The target is a STAS domain-containing protein from an unclassified Streptomyces.

Target sequence: MTVRTMFSRVPGTRRLLCRGELDTDTVPALAELAEEARTDETGPLVLDMREVTFADSSAVNLLVGLRRDGPVVLIGPLSPSTRRVLEITGVLHFLEVVHADRATGGLAGGR

Starting nanobody, numbered sequentially along the chain: QVQLVESGGGLVQAGGSLRLSCGASGTNVRIYSAGWYRQASGKQRELVASISSDGSTKYADSVKGRFTISRDNAKNTVYLQMNSLKPEDTAVYYCKAFLKRGNVYEVYWGQGTQVTVSS

Here is the predicted structure of the unmutated complex.
């Protein structure tokens, strides 16, 4: 069963919801949403990555570029494959990943 | 409601041509990127051609030089021109599109259209 790829921006925020595959065919759309969010709003860019099932080097390049331009927070847990790509590239040292914690009703610090 | 609708399939003699169309409909819906896939009986679905948001294209080796993907953004439609058709091109052809509506991008598939090439 394949998760249908969907990206969306929560209206009035810098929060992007990501589902499915981040690759050379889809990453440009996510980049456009991120740029719109940064143009329209302030604060850290928040990417909810919990439903991402695949990420390749184009996704890594996007995330590095976004972090270079300003604060970025990823909402995890990340899928094993996504986490592996970010670990292998060393990018996890530069990206803040927070765990959604249902008990606190929000984000918990750390991995 | 958002829909992708294919048309243009049918029966054609080997060496003939067909033009498939894939129209996206819905309030404020635009095609961001799209592709045509085909599935022959008993085989896996395969990419035939794709077109990105900037207009760049990719083709399967088996159709290169014979098929052309194009788009008309004003009509919210993607086309597959299929020339020099061979019996091996017989398949159900599916449109896949990454559709944008407001702040949402989402992948949709059409229902498929049958192409049959007789020898």
């Amino acid at each position: 069963m394949t998760v249908r790829t969907m990206f969306s921006r929560v209206p009035g925020t810098r929060r992007l919801l990501c589902r499915g595959e981040l690759d050379t065919d889809t990453v440009p759309a996510l980049a456009e949403l991120a740029e719109e969010a940064r143009t329209d709003e302030t604060g850290p860019l928040v990417l909810d990555m919990r439903e991402v099932t695949f990420a390749d080097s184009s996704a890594v390049n996007l995330l590095v570029g976004l972090r270079r331009d300003g604060p970025v927070v990823l909402i995890g847990p990340l899928s094993p494959s996504t986490r592996r790509v970010l670990e292998i590239t060393g990018v996890l040292h530069f990206l803040e990943v927070v765990h959604a914690d249902r008990a606190t009703g929000g984000l918990a610090g750390g991995r | 409601q958002v829909q992708l609708v294919e048309s243009g399939g049918g029966l054609v003699q080997a060496g003939g041509s067909l033009r498939l169309s894939c129209g996206a409909s819905g309030t404020n819906v635009r095609i961001y990127s799209a592709g045509w896939y085909r599935q022959a009986s008993g085989k896996q679905r395969e990419l035939v051609a794709s077109i990105s948001s900037d207009g760049s294209t990719k083709y399967a080796d088996s159709v290169k030089g014979r098929f052309t993907i194009s788009r008309d953004n004003a009509k919210n439609t993607v086309y597959l021109q299929m020339n020099s058709l061979k019996p091996e091109d017989t398949a159900v052809y599916y449109c896949k599109a990454f559709l944008k509506r407001g702040n949402v991008y989402e992948v949709y598939w059409g229902q498929g259209t049958q192409v049959t090439v007789s020898s």

All structures and binding effects described here are computed estimates and would have to be confirmed by experiment.

## Variant 1: Y105Q

The mutation Y105Q, in CDR3, is predicted to be very harmful. The binder's Tyr105 rests against the target's helical Ala29 and Leu33 and hydrogen-bonds to Glu32, while its backbone pairs with strand residue Phe7. With glutamine, the nanobody cannot be placed reliably. A flexible amide is probably a poor substitute for a ring on this nonpolar patch.

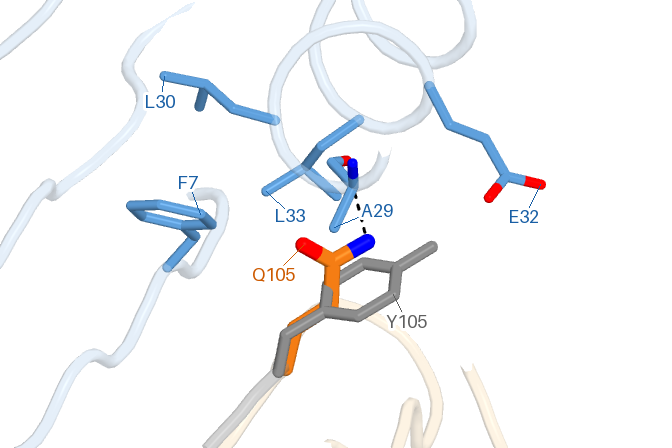
Y105Q near target Phe7, Ala29, Glu32 and Leu33, with the old side chain gray, the new one orange and target residues blue. In every panel, a dashed line is a polar contact in that particular model; the text counts only contacts that most of the models share.

## Variant 2: Y32N

In CDR1, Y32N ranks far lower than the starting design. The binder's Tyr32 covers Pro28, Ala29 and Glu32 of the target helix, hydrogen-bonding to Glu32 and to the Ala29 backbone. Asparagine yields no dependable model of the complex, plausibly because it is too short and polar to cover the same surface.

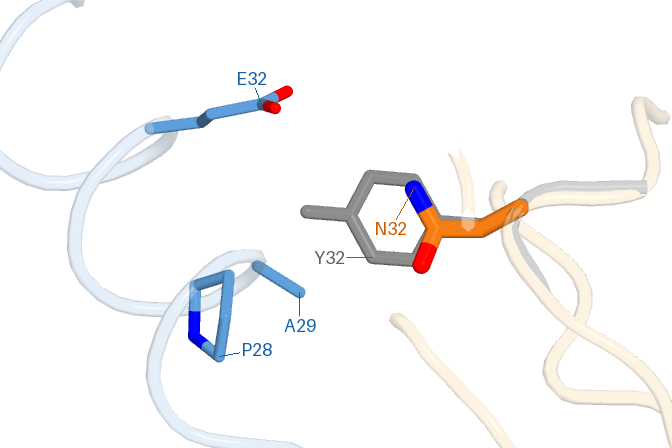
Y32N, laid onto the earlier design's pose, beside target Pro28, Ala29 and Glu32.

## Variant 3: V104Y

V104Y is predicted to be harmful. Like the valine it replaces in CDR3, tyrosine lies against Met6 and Ser8 on the target strand, so its bulk brings no new partner. The binder's Glu106 also loses its salt bridge to target Arg19, suggesting that the ring disturbs the loop.

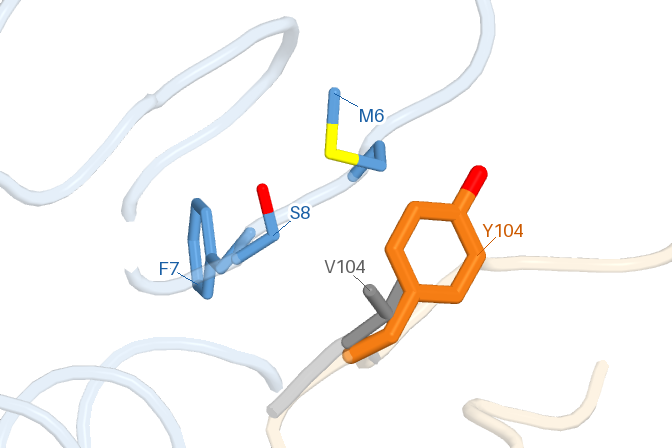
V104Y beside target Met6, Phe7 and Ser8.

## Variant 4: V104T

A different mutation at the same position, V104T, ranks higher and becomes the best design so far. Threonine keeps valine's branched shape and its contacts with target Met6 and Ser8, and adds a hydrogen bond to Ser8. The gain likely comes from giving that serine a polar partner without adding bulk.

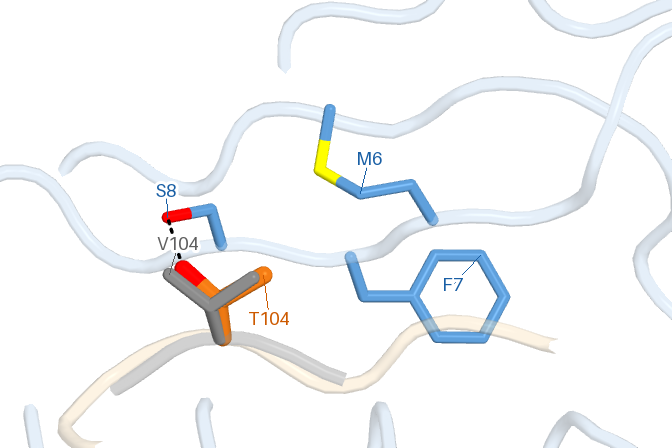
V104T beside target Met6, Phe7 and Ser8.

## Variant 5: Y105W

Y105W ranks far lower than the best design so far. In place of tyrosine's contacts with the target's Phe7, Ala29, Glu32 and Leu33, there is no trustworthy binding arrangement. Aromatic character alone is thus insufficient, and tryptophan may be too large for the space between strand and helix.

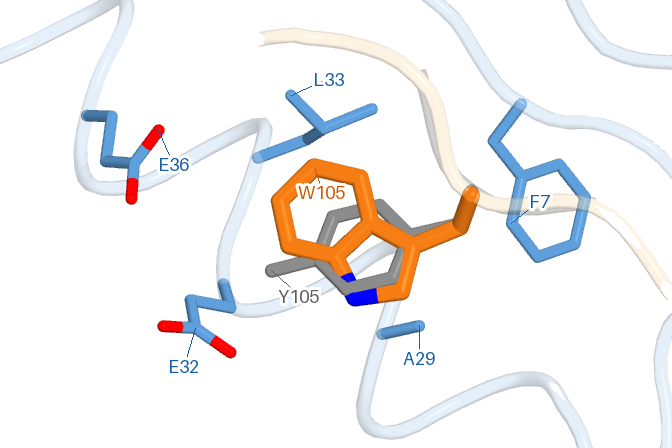
Y105W among target Phe7, Ala29, Glu32, Leu33 and Glu36.

## Variant 6: F98L

The CDR3 mutation F98L is predicted to be helpful and is carried forward. Phenylalanine sits against the target's Thr5, Phe7, Thr26 and Ala29, whereas leucine only grazes Asp25, Thr26 and Ala29. These lighter contacts do not explain the improvement, though a smaller nonpolar residue may let the loop settle more comfortably.

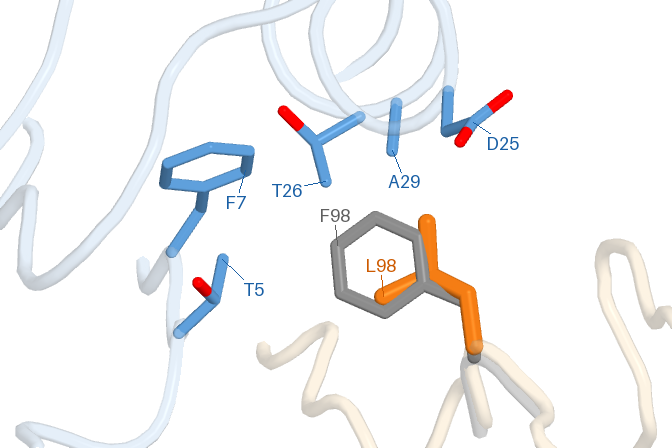
F98L near target Thr5, Phe7, Asp25, Thr26 and Ala29.

## Variant 7: S52T/K100R

Together, S52T/K100R rank higher, giving a new best design so far. Position 52, in CDR2, makes no lasting target contact with either residue. In CDR3, Lys100 forms a salt bridge with target Glu36, while arginine's broad guanidinium group reaches both Glu32 and Glu36. The binder's Tyr105 gains side-chain contact with target Phe7, and its Tyr32 lets go of Glu32. Better pairing with the acidic helix is a plausible cause, but neither mutation is tested alone.

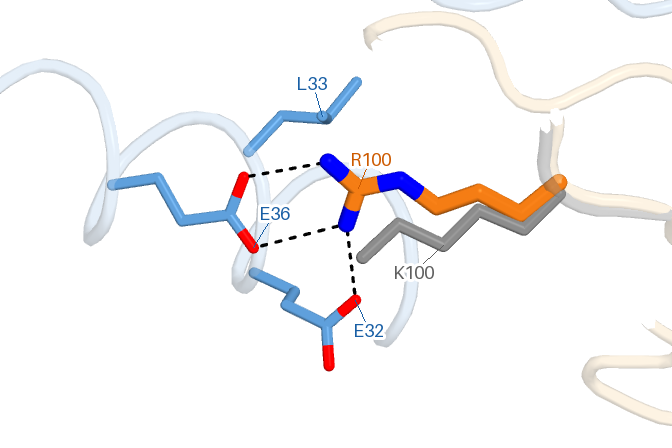
K100R beside target Glu32, Leu33 and Glu36.

## Variant 8: R30P

R30P, in CDR1, is predicted to be strongly harmful. In the best design so far, Arg30 forms a salt bridge with target Glu32; proline has no persistent contact. CDR3 changes too, as Tyr105 loses side-chain contact with target Phe7 and Glu106 parts from target Arg19. Both the missing charge and proline's constrained backbone could contribute.

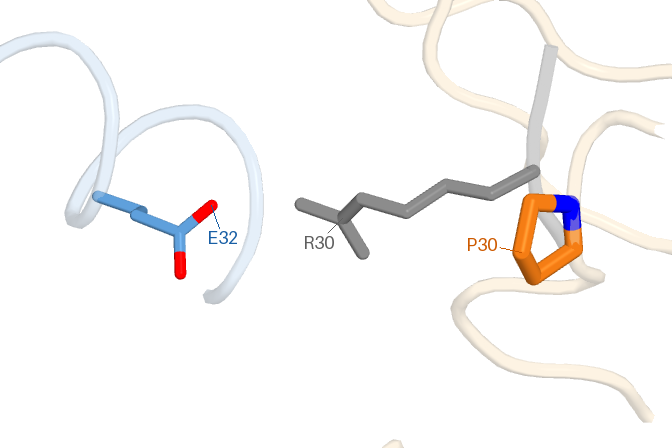
R30P beside target Glu32.

## Variant 9: S33D/V107S

The pair S33D/V107S ranks much lower. In CDR1, either residue at position 33 only brushes target Asp25, but aspartate brings like charges together. In CDR3, Ser107 keeps the backbone pairing with target Thr5 and exchanges valine's nonpolar contact for a hydrogen bond to that residue's backbone. Repulsion, lost packing or both may be responsible.

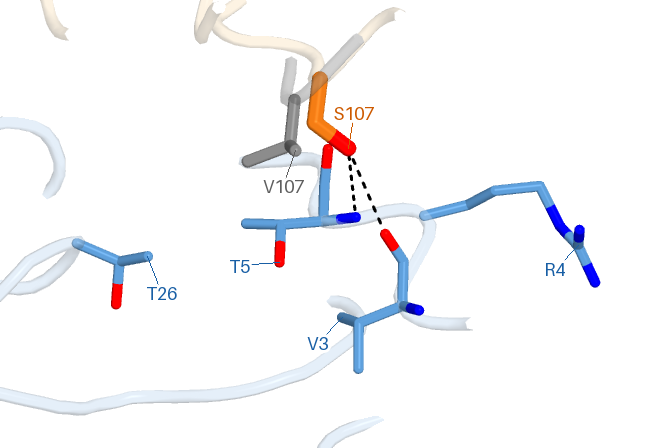
V107S near target Val3, Arg4, Thr5 and Thr26.

## Variant 10: Y32V/E106I

Combining Y32V/E106I is predicted to be very harmful. Valine abandons tyrosine's contacts with target Pro28 and Ala29. Ile106 still lies against target Arg4 and Met6 but cannot form glutamate's salt bridges with Arg4 and Arg19. The binder's Tyr105 also loses side-chain contact with target Phe7, and a new salt bridge from binder Lys96 to target Asp25 does not compensate. Either mutation could account for the decline.

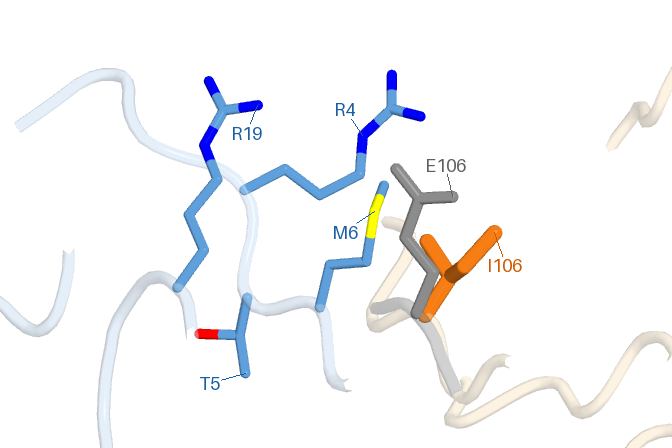
E106I near target Arg4, Thr5, Met6 and Arg19.

## Variant 11: Y105F

Y105F is predicted to be harmless, ranking about level with the best design so far, and is not adopted. Phenylalanine retains the backbone pairing with target Phe7 and the contacts with Ala29 and Leu33. It loses side-chain contact with Phe7 and the hydrogen bond to Glu32, which the binder's Tyr32 now engages again. The ring appears to matter more than its hydroxyl.

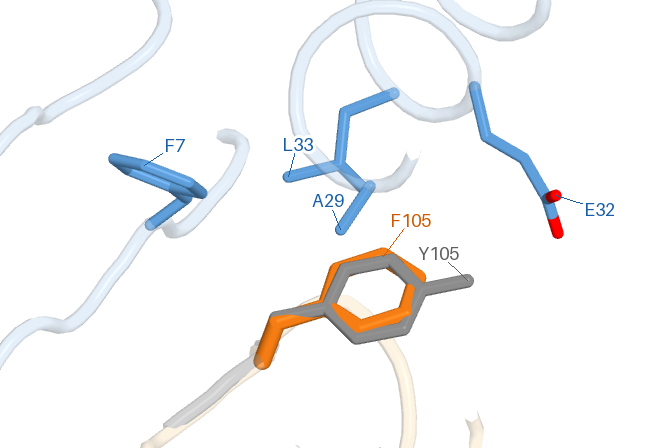
Y105F among target Phe7, Ala29, Glu32 and Leu33.

## Variant 12: Y105F/Y108L

Y105F/Y108L leaves the ranking essentially unchanged and is also set aside. Here Phe105 touches target Phe7, Ala29 and Leu33, and the binder's Tyr32 again hydrogen-bonds to Glu32. Further along CDR3, Leu108 leans on target Arg4 as tyrosine does. The binder's Thr104 loses packing against target Ser8, and Glu106 its bridge to target Arg19, so that bridge seems dispensable in this setting.

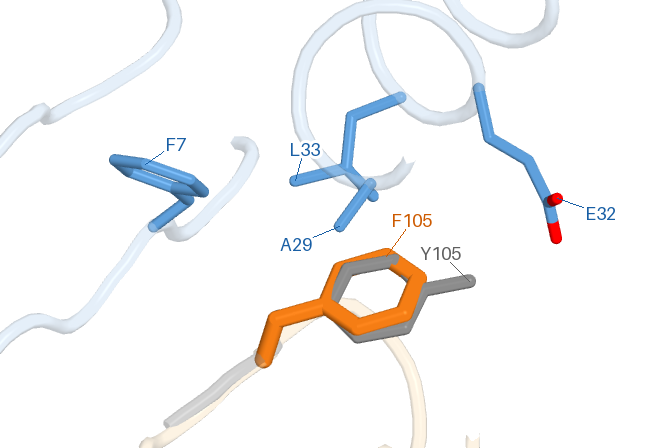
Y105F, in the double variant, among target Phe7, Ala29, Glu32 and Leu33.

## Variant 13: Y108W

Y108W is predicted to be harmless but brings no advantage, so tyrosine stays. Both rings rest against Arg4, in a target loop. Since leucine does likewise, this position seems to accept large, mostly nonpolar side chains of varied shape.

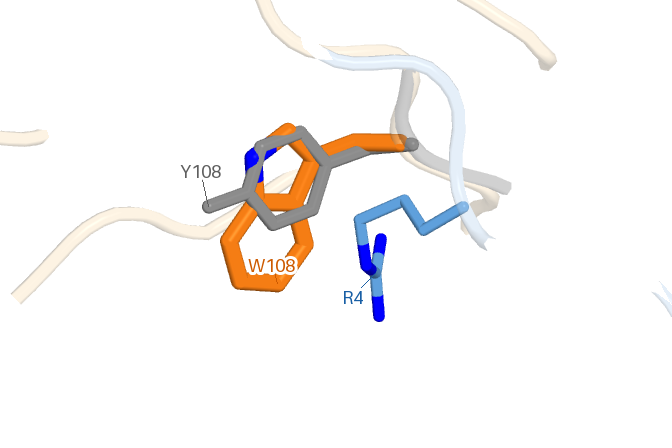
Y108W beside target Arg4.

## Variant 14: L98E

With L98E, the design ranks lower. Glutamate keeps leucine's glancing contacts with target Asp25, Thr26 and Ala29 and also skims Phe7, while the binder's Tyr105 loses side-chain contact with Phe7. A carboxylate is probably unwelcome beside an aspartate and otherwise uncharged neighbours.

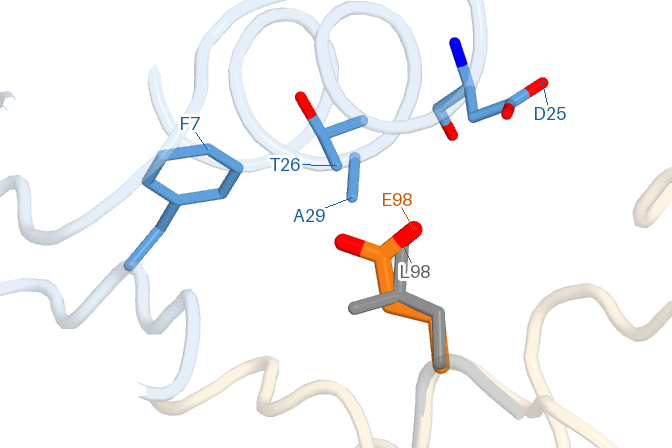
L98E near target Phe7, Asp25, Thr26 and Ala29.

## Variant 15: R100K/T104N

R100K/T104N is predicted to be highly harmful. Lysine keeps the salt bridge to target Glu36 but not to Glu32, which returns to the binder's Tyr32. Asparagine still touches target Ser8, yet loses threonine's hydrogen bond to it and the contact with Met6. The binder's Glu106 also separates from target Arg19. Helix and strand contacts both suffer, so the cost cannot be assigned to one mutation.

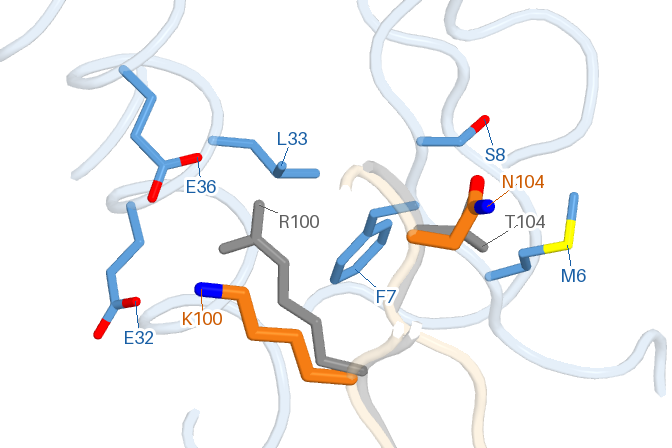
R100K/T104N near target Met6, Phe7, Ser8, Glu32, Leu33 and Glu36.

## Variant 16: Y105N

Y105N ranks far lower than the best design so far. Asparagine preserves the backbone pairing with target Phe7 and touches Phe7 and Ala29, but loses Leu33 and the hydrogen bond to Glu32. Because phenylalanine lacks that bond without penalty, poorer filling of the nonpolar site is the likelier cause.

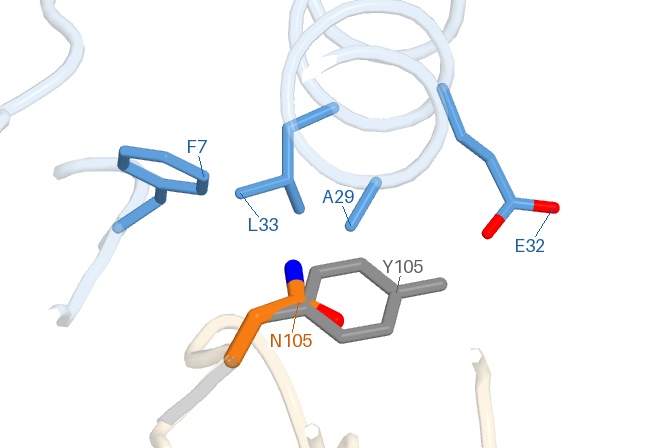
Y105N among target Phe7, Ala29, Glu32 and Leu33.

## The resulting design

The best design overall is variant 7, which carries S52T/F98L/K100R/V104T. It ranks far higher than the starting nanobody, and its interface is predicted with confidence.

Final sequence: QVQLVESGGGLVQAGGSLRLSCGASGTNVRIYSAGWYRQASGKQRELVASITSDGSTKYADSVKGRFTISRDNAKNTVYLQMNSLKPEDTAVYYCKALLRRGNTYEVYWGQGTQVTVSS

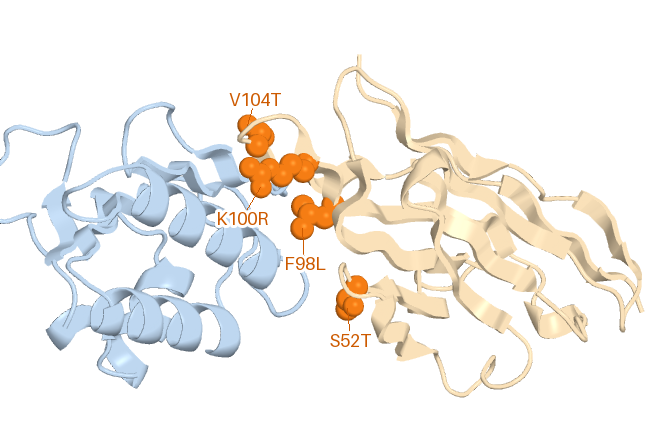
The whole final complex, with the target pale blue, the binder pale orange and side chains that differ from the start as orange spheres.

## What the target wants from a binder

The predictions favor a CDR3 that runs alongside the target strand, with the backbones of binder Asn103, Tyr105 and Val107 pairing with target Arg9, Phe7 and Thr5. Position 105 needs a tyrosine or phenylalanine ring against target Ala29 and Leu33. Position 104 does best with threonine, which is compact and hydrogen-bonds to target Ser8. Leucine is preferred at 98, while 108 is permissive.

On the target helix, the models favor binder Tyr32 over Pro28 and Ala29, and Arg30 and Arg100 facing the acidic patch of Glu32 and Glu36. Binder Glu106 complements target Arg4 and Arg19. Support for Arg100, Glu106 and Val107 is less direct, since each changes only alongside another mutation.

The predictions argue against amides or tryptophan at binder position 105, tyrosine at 104, asparagine at 32 and proline at 30. Acidic residues near target Asp25 also look unfavorable, most clearly at position 98.